Side-chain replacements in a minibinder against a tRNA-binding protein

The target is a tRNA-binding protein from a SAR116 cluster bacterium, possibly a single domain of it.

Target sequence: MLSSNNEEISINDFSKLNLVLGTILEASKNVKAKKPAYILKIDFGTKVGLKYTSAQITNYPLKELIGRQVVAVCNLPSKKVAGFTSEVLILGAISGKNVHLLRPDIELENGTLIG

Starting minibinder sequence: GKYKLKVKGPGRVTYIIRLRNKKGEVLEREFSMEAEPDDTKEDILEALKRLARYLERTNPDFKVEEAVAEN

The predicted pose of the binder on its target:
Amino acid sequence: MLSSNNEEISINDFSKLNLVLGTILEASKNVKAKKPAYILKIDFGTKVGLKYTSAQITNYPLKELIGRQVVAVCNLPSKKVAGFTSEVLILGAISGKNVHLLRPDIELENGTLIG
Amino acid sequence: GKYKLKVKGPGRVTYIIRLRNKKGEVLEREFSMEAEPDDTKEDILEALKRLARYLERTNPDFKVEEAVAEN
Repeated sequence: MLSSNNEEISINDFSKLNLVLGTILEASKNVKAKKPAYILKIDFGTKVGLKYTSAQITNYPLKELIGRQVVAVCNLPSKKVAGFTSEVLILGAISGKNVHLLRPDIELENGTLIG
Repeated sequence: GKYKLKVKGPGRVTYIIRLRNKKGEVLEREFSMEAEPDDTKEDILEALKRLARYLERTNPDFKVEEAVAEN
């Protein structure tokens, strides 16, 4: 459950996030997850590399995800969810139960910083 | 053409894409995707083409020579 936090932060706090552009290369159902989720393989460019995550974005058909660019935080500690290790956190706009993925309006190089 | 579909139904599909540069060097990559029961051959072809475009974008001296989706 997401909640709003009105506490002010500094630009230095924001700058601690490694927000990076990647391309989804593979997507499949996370069959062990309690809530519907996909396991994603994402290319974040040569510096960050290939990463895996479980994301609750099943409002998208799998076919729409392949080759799609996404924005993720890449410097959080890995998190084990339902026996799967998520290495990144994909950003999305939350509308009810649906998550709407974020991307630039043009295709850019994987690894491009978001700021 | 260079895009071939050998998909018999839903489930795990293997996408195999071969690229070649002007020097004759070959690059081949494999991806694994799940095809849902209501996916059409055109949906699978689009996924194959998106992966091919990704490979050309990330390997600019190489061009797709053959791309196959199969299960």

All structures and binding effects described here came from computation, not from experiment.

The first mutant, R29D/V68E, changed binder residues in the third and fourth strands, neither of which kept up a contact with the target. It was predicted to be harmless, ranking about level with the starting design, which remained the running best. The new acidic side chains did not engage the target either, which probably explains why the added negative charge mattered so little.

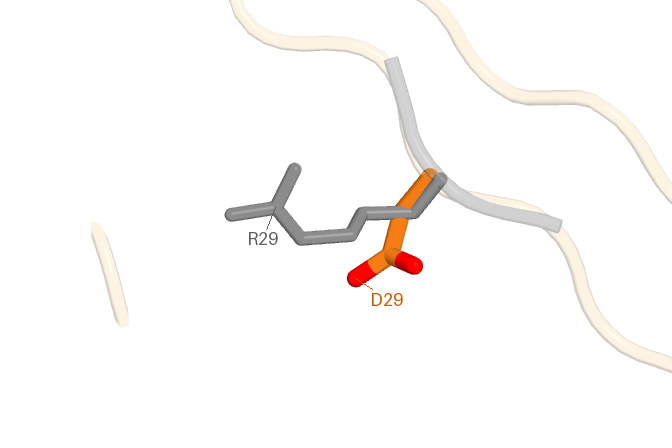
R29D is shown with no target residue near enough to draw; in the close-ups, the old side chain is gray, the new one orange and target residues blue. Dashes in these pictures mark polar contacts in a single prediction; the text counts only contacts that most of the models share.

In A47V/V68I, the binder's A47, in the first helix, had rested against target I66, while V68 lay away from the interface. The mutant ranked higher and became the running best. V47 reached both I66 and K63 of the target, although the binder's E34 stopped leaning on K29 and L62. Valine plausibly filled the space beside I66 better than alanine. I68 made no contact, but a contribution from it could not be excluded.

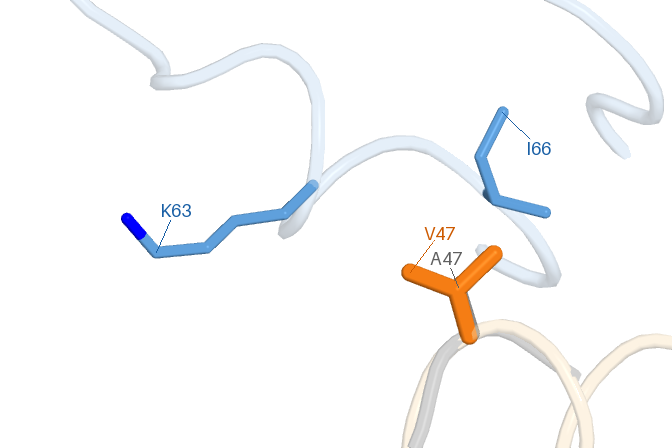
A47V is shown with target K63 and I66.

R50L removed an arginine of the same helix that had hydrogen-bonded to the backbone of target K63, E64 and I66. The replacement was predicted to impair binding severely and was dropped. No reliable complex could be modelled. Arginine can donate hydrogen bonds to several backbone carbonyls at once, and leucine to none, so an anchor was probably lost.

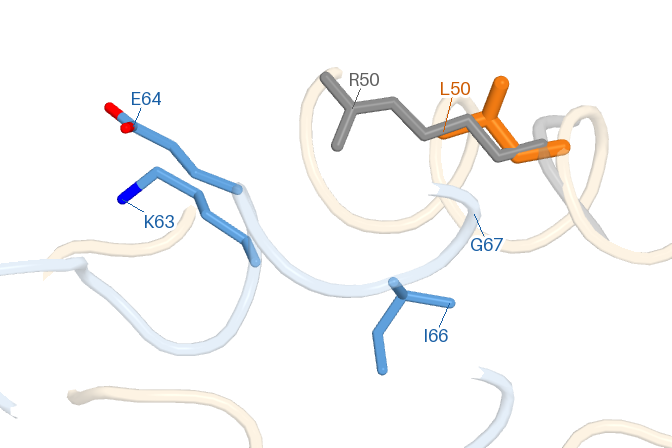
R50L is shown with target K63, E64, I66 and G67.

L51W/Y54F altered a pair of helix residues. The binder's L51 had touched target I66, and Y54 had lain against target T23, L25 and D43, with a hydrogen bond to that aspartate. This mutant came out far behind in the prediction and was discarded. Its placement on the target was uncertain. Tryptophan may have been too bulky, and phenylalanine lacks the hydroxyl for the hydrogen bond, but the effects could not be separated.

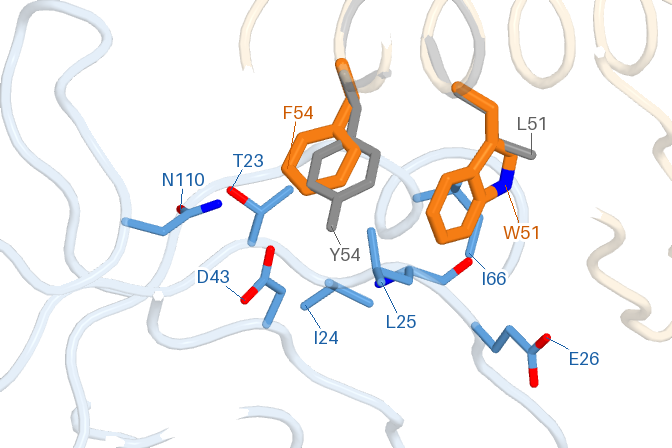
L51W and Y54F, laid onto the earlier design's pose, are shown with target residues including T23, L25, D43 and I66.

R50I put a branched side chain in place of the arginine that bonded to the target backbone at K63, E64 and I66. It ranked lower, and the arginine stayed. I50 touched I66 but made none of those bonds, and the binder's own D43 lost its salt bridge to target K63. As with leucine, hydrophobic bulk seemed a poor substitute for the hydrogen bonds, though the contacts did not reveal why isoleucine cost less.

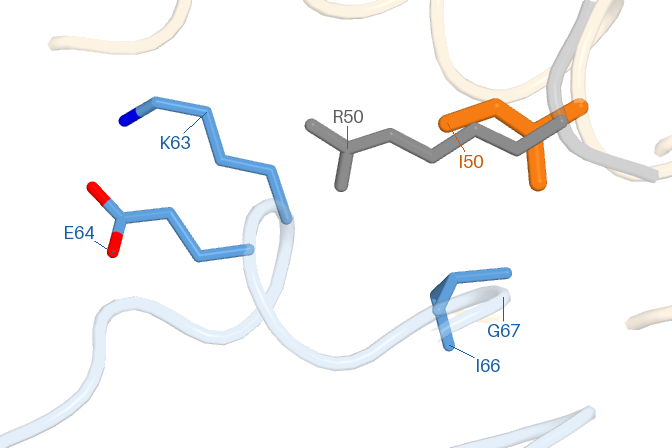
R50I is shown with target K63, E64, I66 and G67.

F31Y added a hydroxyl to a ring in the binder's third strand that sat against target L25 and E26. The replacement was predicted to be harmful and was not kept. Y31 touched the same residues, so the contacts left the result unexplained. One possibility is that a polar group was unwelcome beside the hydrophobic L25.

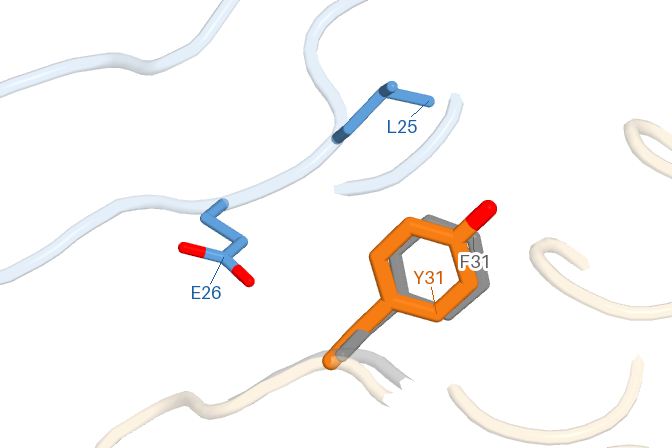
F31Y is shown with target L25 and E26.

F31K/Y54H replaced both of the binder's aromatic residues at target L25, where F31 also touched E26 and Y54 also met T23 and bonded to target D43. The pair was predicted to be highly damaging and was rejected. The model gave no dependable binding arrangement. A charged lysine and a smaller, more polar histidine would probably cover L25 poorly, though either might have caused most of the loss.

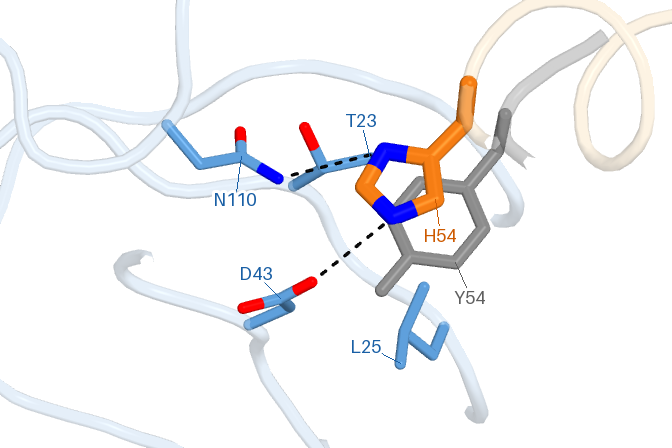
Y54H is shown with target T23, L25, D43 and N110.

R12K/E36S combined a change in the second strand, where the binder's R12 had no lasting target contact, with one in a loop, where E36 lay against target L62 and hydrogen-bonded to its backbone. The mutant came out behind in the prediction, leaving the running best unchanged. Neither new residue held on to the target. Serine was probably too short to reach L62, although the lysine's share was unknown.

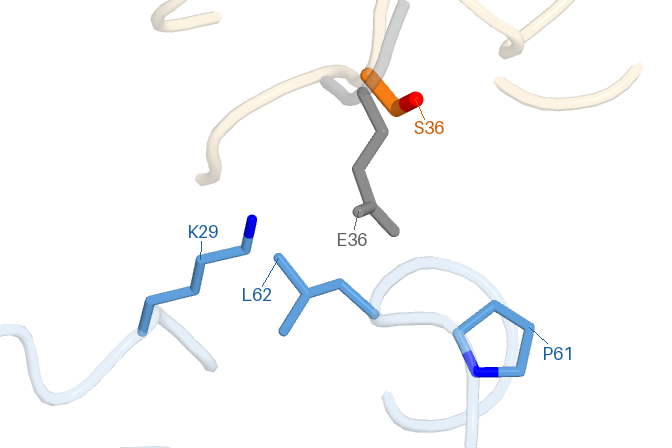
E36S is shown with target K29, P61 and L62.

E36L/Y54G removed both the binder's glutamate at target L62 and its tyrosine at T23, L25 and D43. It ranked far lower and was set aside. The binder shifted, leaving L36 only grazing target K29 and G54 only grazing E107. Binder S32 traded its backbone hydrogen bond to E26 for one to L25, and Y15 and F31 found new contacts with I66 and G67. Losing polar anchors on both sides of the interface probably let the binder slide, and glycine may also have weakened the helix.

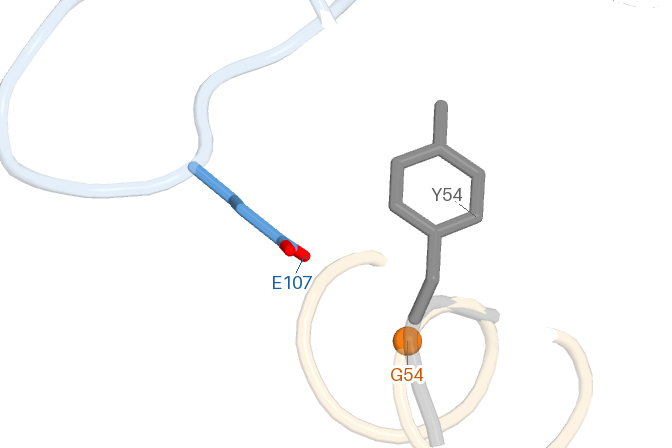
Y54G is shown with target E107, with the old binder laid onto the new pose.

R12M changed only the second-strand arginine, which had no regular partner on the target. It was predicted to improve binding and joined the running best. M12 settled against target S28. The binder's E34 also gained contact with S28, a backbone-to-backbone hydrogen bond with A27 and a hydrogen bond to the backbone of K29. A flexible, uncharged side chain apparently suited this spot, perhaps helping the binder's third strand pair more closely with the target's strand.

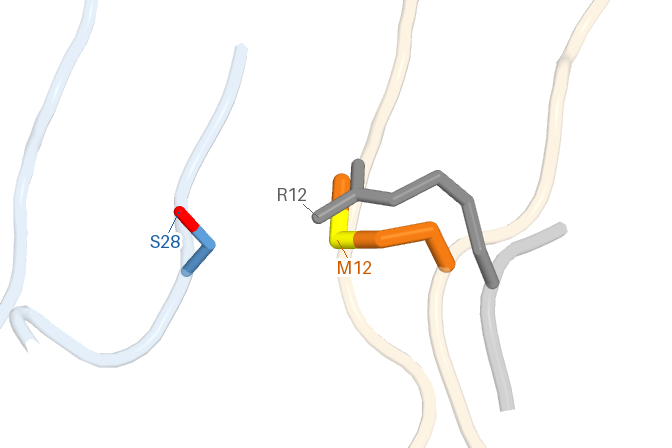
R12M is shown with target S28.

In E34F/R53Y, the binder's E34 had bonded to the backbone of target A27 and K29 and touched S28 and L62, while R53 in the helix had formed a salt bridge with target E107. The mutant was predicted to impair binding and was not carried forward. F34 merely brushed A27 and L62, and Y53 met E107 with a hydrogen bond in place of the salt bridge. Binder M12 left S28, and E36 turned from L62 to a salt bridge with K29. The ring at 34 probably disturbed this polar edge, but the weaker partnership with E107 may also have counted.

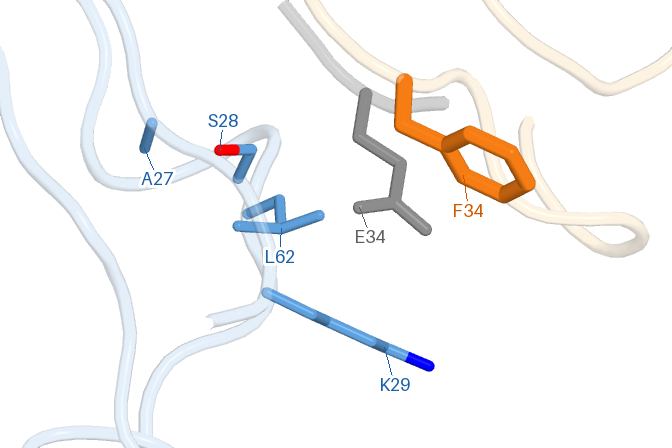
E34F is shown with target A27, S28, K29 and L62.

S32L altered a third-strand residue whose backbone hydrogen-bonded to target E26. The replacement was predicted to be tolerated, with no real gain, so the running best kept its serine. L32 made the same bond. Because that bond came from the main chain, the side chain probably mattered little.

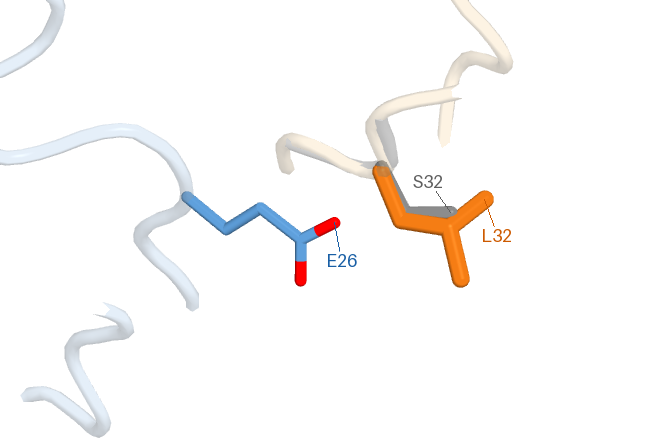
S32L is shown with target E26.

L51Y/R57Q changed the binder's leucine against target L25 and I66, together with an arginine that formed a salt bridge to E107. It ranked lower and was dropped. Y51 retained only I66, and Q57 hardly reached E107. Despite some new contacts, the binder lost those of M12 with S28 and F31 with L25, as well as the S32 bond to E26. The larger ring may have displaced the neighbouring strand, while neutral glutamine could not preserve the charge pairing.

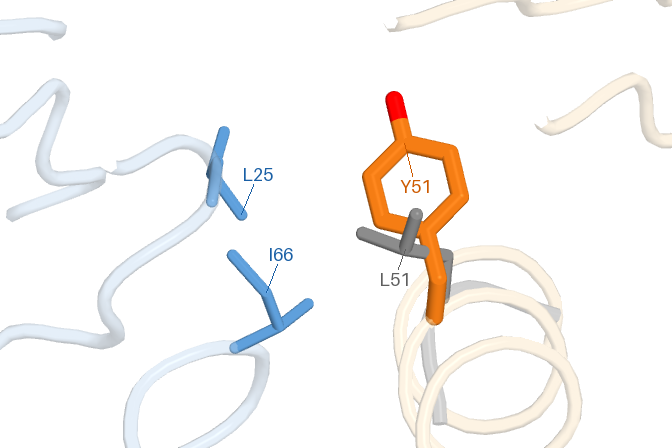
L51Y is shown with target L25 and I66.

L5V/Y15F involved residues in the binder's first and second strands, neither in sustained contact with the target. The pair was predicted to be advantageous and became part of the running best. V5 and F15 also stayed clear of the target, and binder F31 lost its contact with E26, so the interface did not explain the gain. Better packing within the binder was one possibility, with neither replacement tested alone.

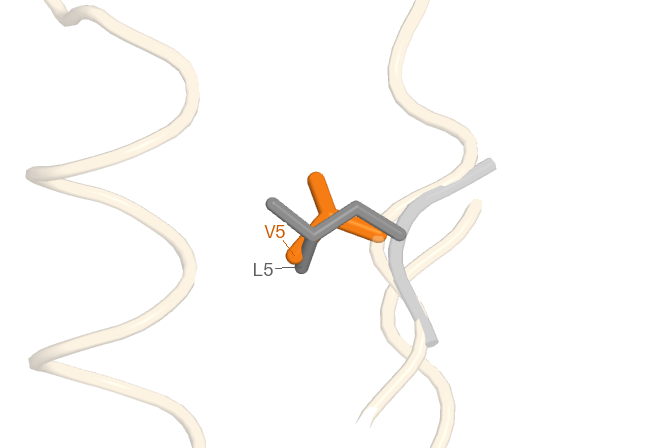
L5V is shown, with no target residue near enough to draw.

D39P/L51Y replaced a loop aspartate that formed a salt bridge with target K63, along with the leucine against L25 and I66. This mutant was predicted to be very harmful and was discarded. P39 made no contact. Y51 touched both L25 and I66 and bonded to the L25 backbone, yet the binder's M12 lost S28, M33 lost K63 and E34 lost its bond to A27. Tyrosine at 51 again coincided with looser strand contacts, suggesting crowding, and proline may have compounded this by removing a charge partner for K63.

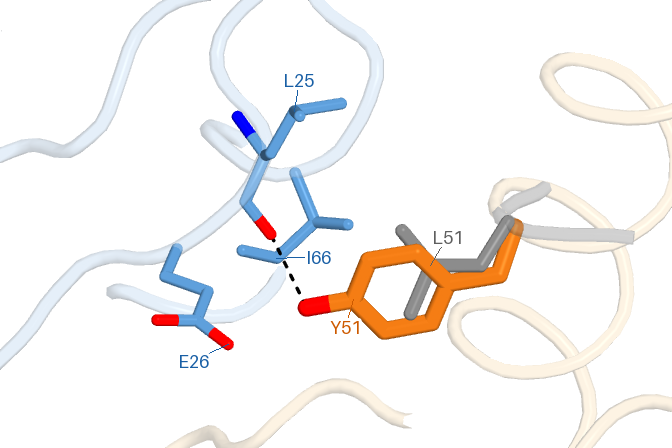
L51Y is shown with target L25, E26 and I66.

E36I/D43Q removed two acidic residues of the binder: E36, bonded to the backbone of target L62, and D43 in the helix, salt-bridged to target K63. The mutant came out far behind in the prediction and was not kept. I36 lost touch with the target, while Q43 stayed against K63 without the salt bridge. The binder's backbone bonds to E26 and A27 disappeared too, as did the M12 contact with S28. Both acids probably helped position the binder, though their separate contributions were unresolved.

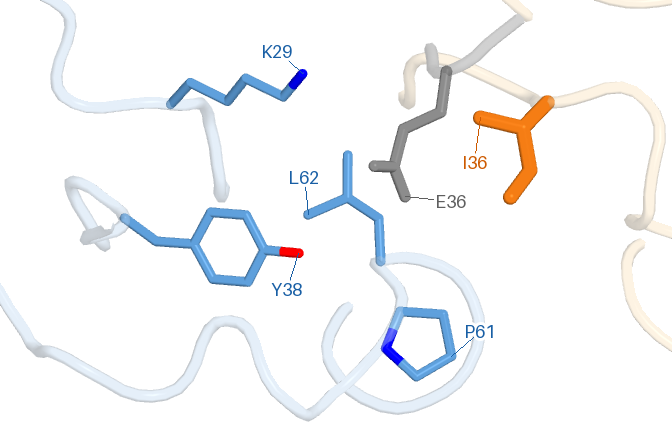
E36I is shown with target K29, Y38, P61 and L62.

E36Y changed only the loop glutamate that touched target L62 and bonded to its backbone. It was predicted to be severely damaging, and the glutamate was retained. Y36 still lay against L62 but made no hydrogen bond. New contacts with L62, G67 and T23 elsewhere came with the loss of the bonds to E26 and A27 and the contact with S28. Every replacement at 36 lost the L62 bond and belonged to a lower-ranked mutant, suggesting that this bond helped hold the adjoining strand in place.

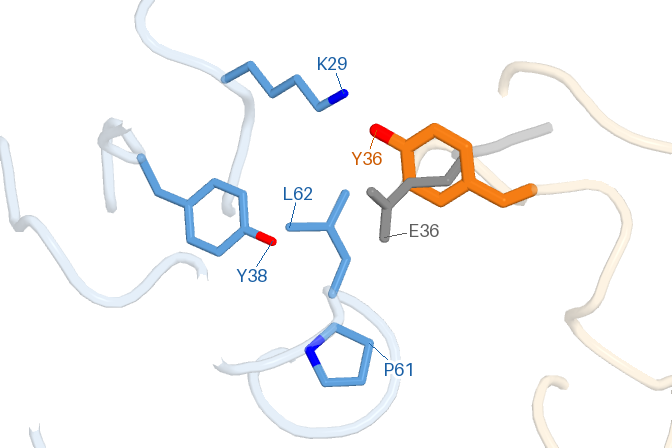
E36Y is shown with target K29, Y38, P61 and L62.

The best design overall carried L5V/R12M/Y15F/A47V/V68I. It ranked far higher than the starting design, and its interface was predicted with confidence.

Final minibinder sequence: GKYKVKVKGPGMVTFIIRLRNKKGEVLEREFSMEAEPDDTKEDILEVLKRLARYLERTNPDFKVEEAIAEN

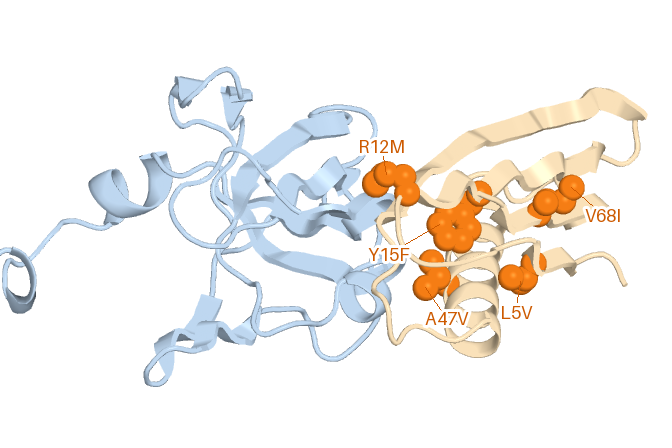
The whole final complex is shown with the target pale blue, the binder pale orange and the side chains that differ from the start as orange spheres.

Against this target, the predictions favored a closely fitted hydrophobic center. Binder F31, M33, V47, L51 and Y54 covered target L25 and I66, with Y54 also bonding to target D43. Valine at 47 appeared in a higher-ranked mutant, whereas a hydroxyl at 31 ranked lower, as did every mutant with a large ring at 51 or without tyrosine at 54, although those all carried a second change. Along the target's strand, the predictions favored backbone hydrogen bonds from binder positions 32 and 34, with methionine at 12 beside S28. Position 32 accepted either serine or leucine.

Around that center, the predictions favored polar side chains that reached the target's backbone, most clearly arginine at 50 and glutamate at 36, with paired evidence for glutamate at 34. Paired mutants also supported keeping the binder's D39 and D43 opposite target K63, and its R53 and R57 near E107. The main thing to avoid was trading these hydrogen bonds and salt bridges for hydrophobic bulk, which ranked lower even when the new side chain still touched the target.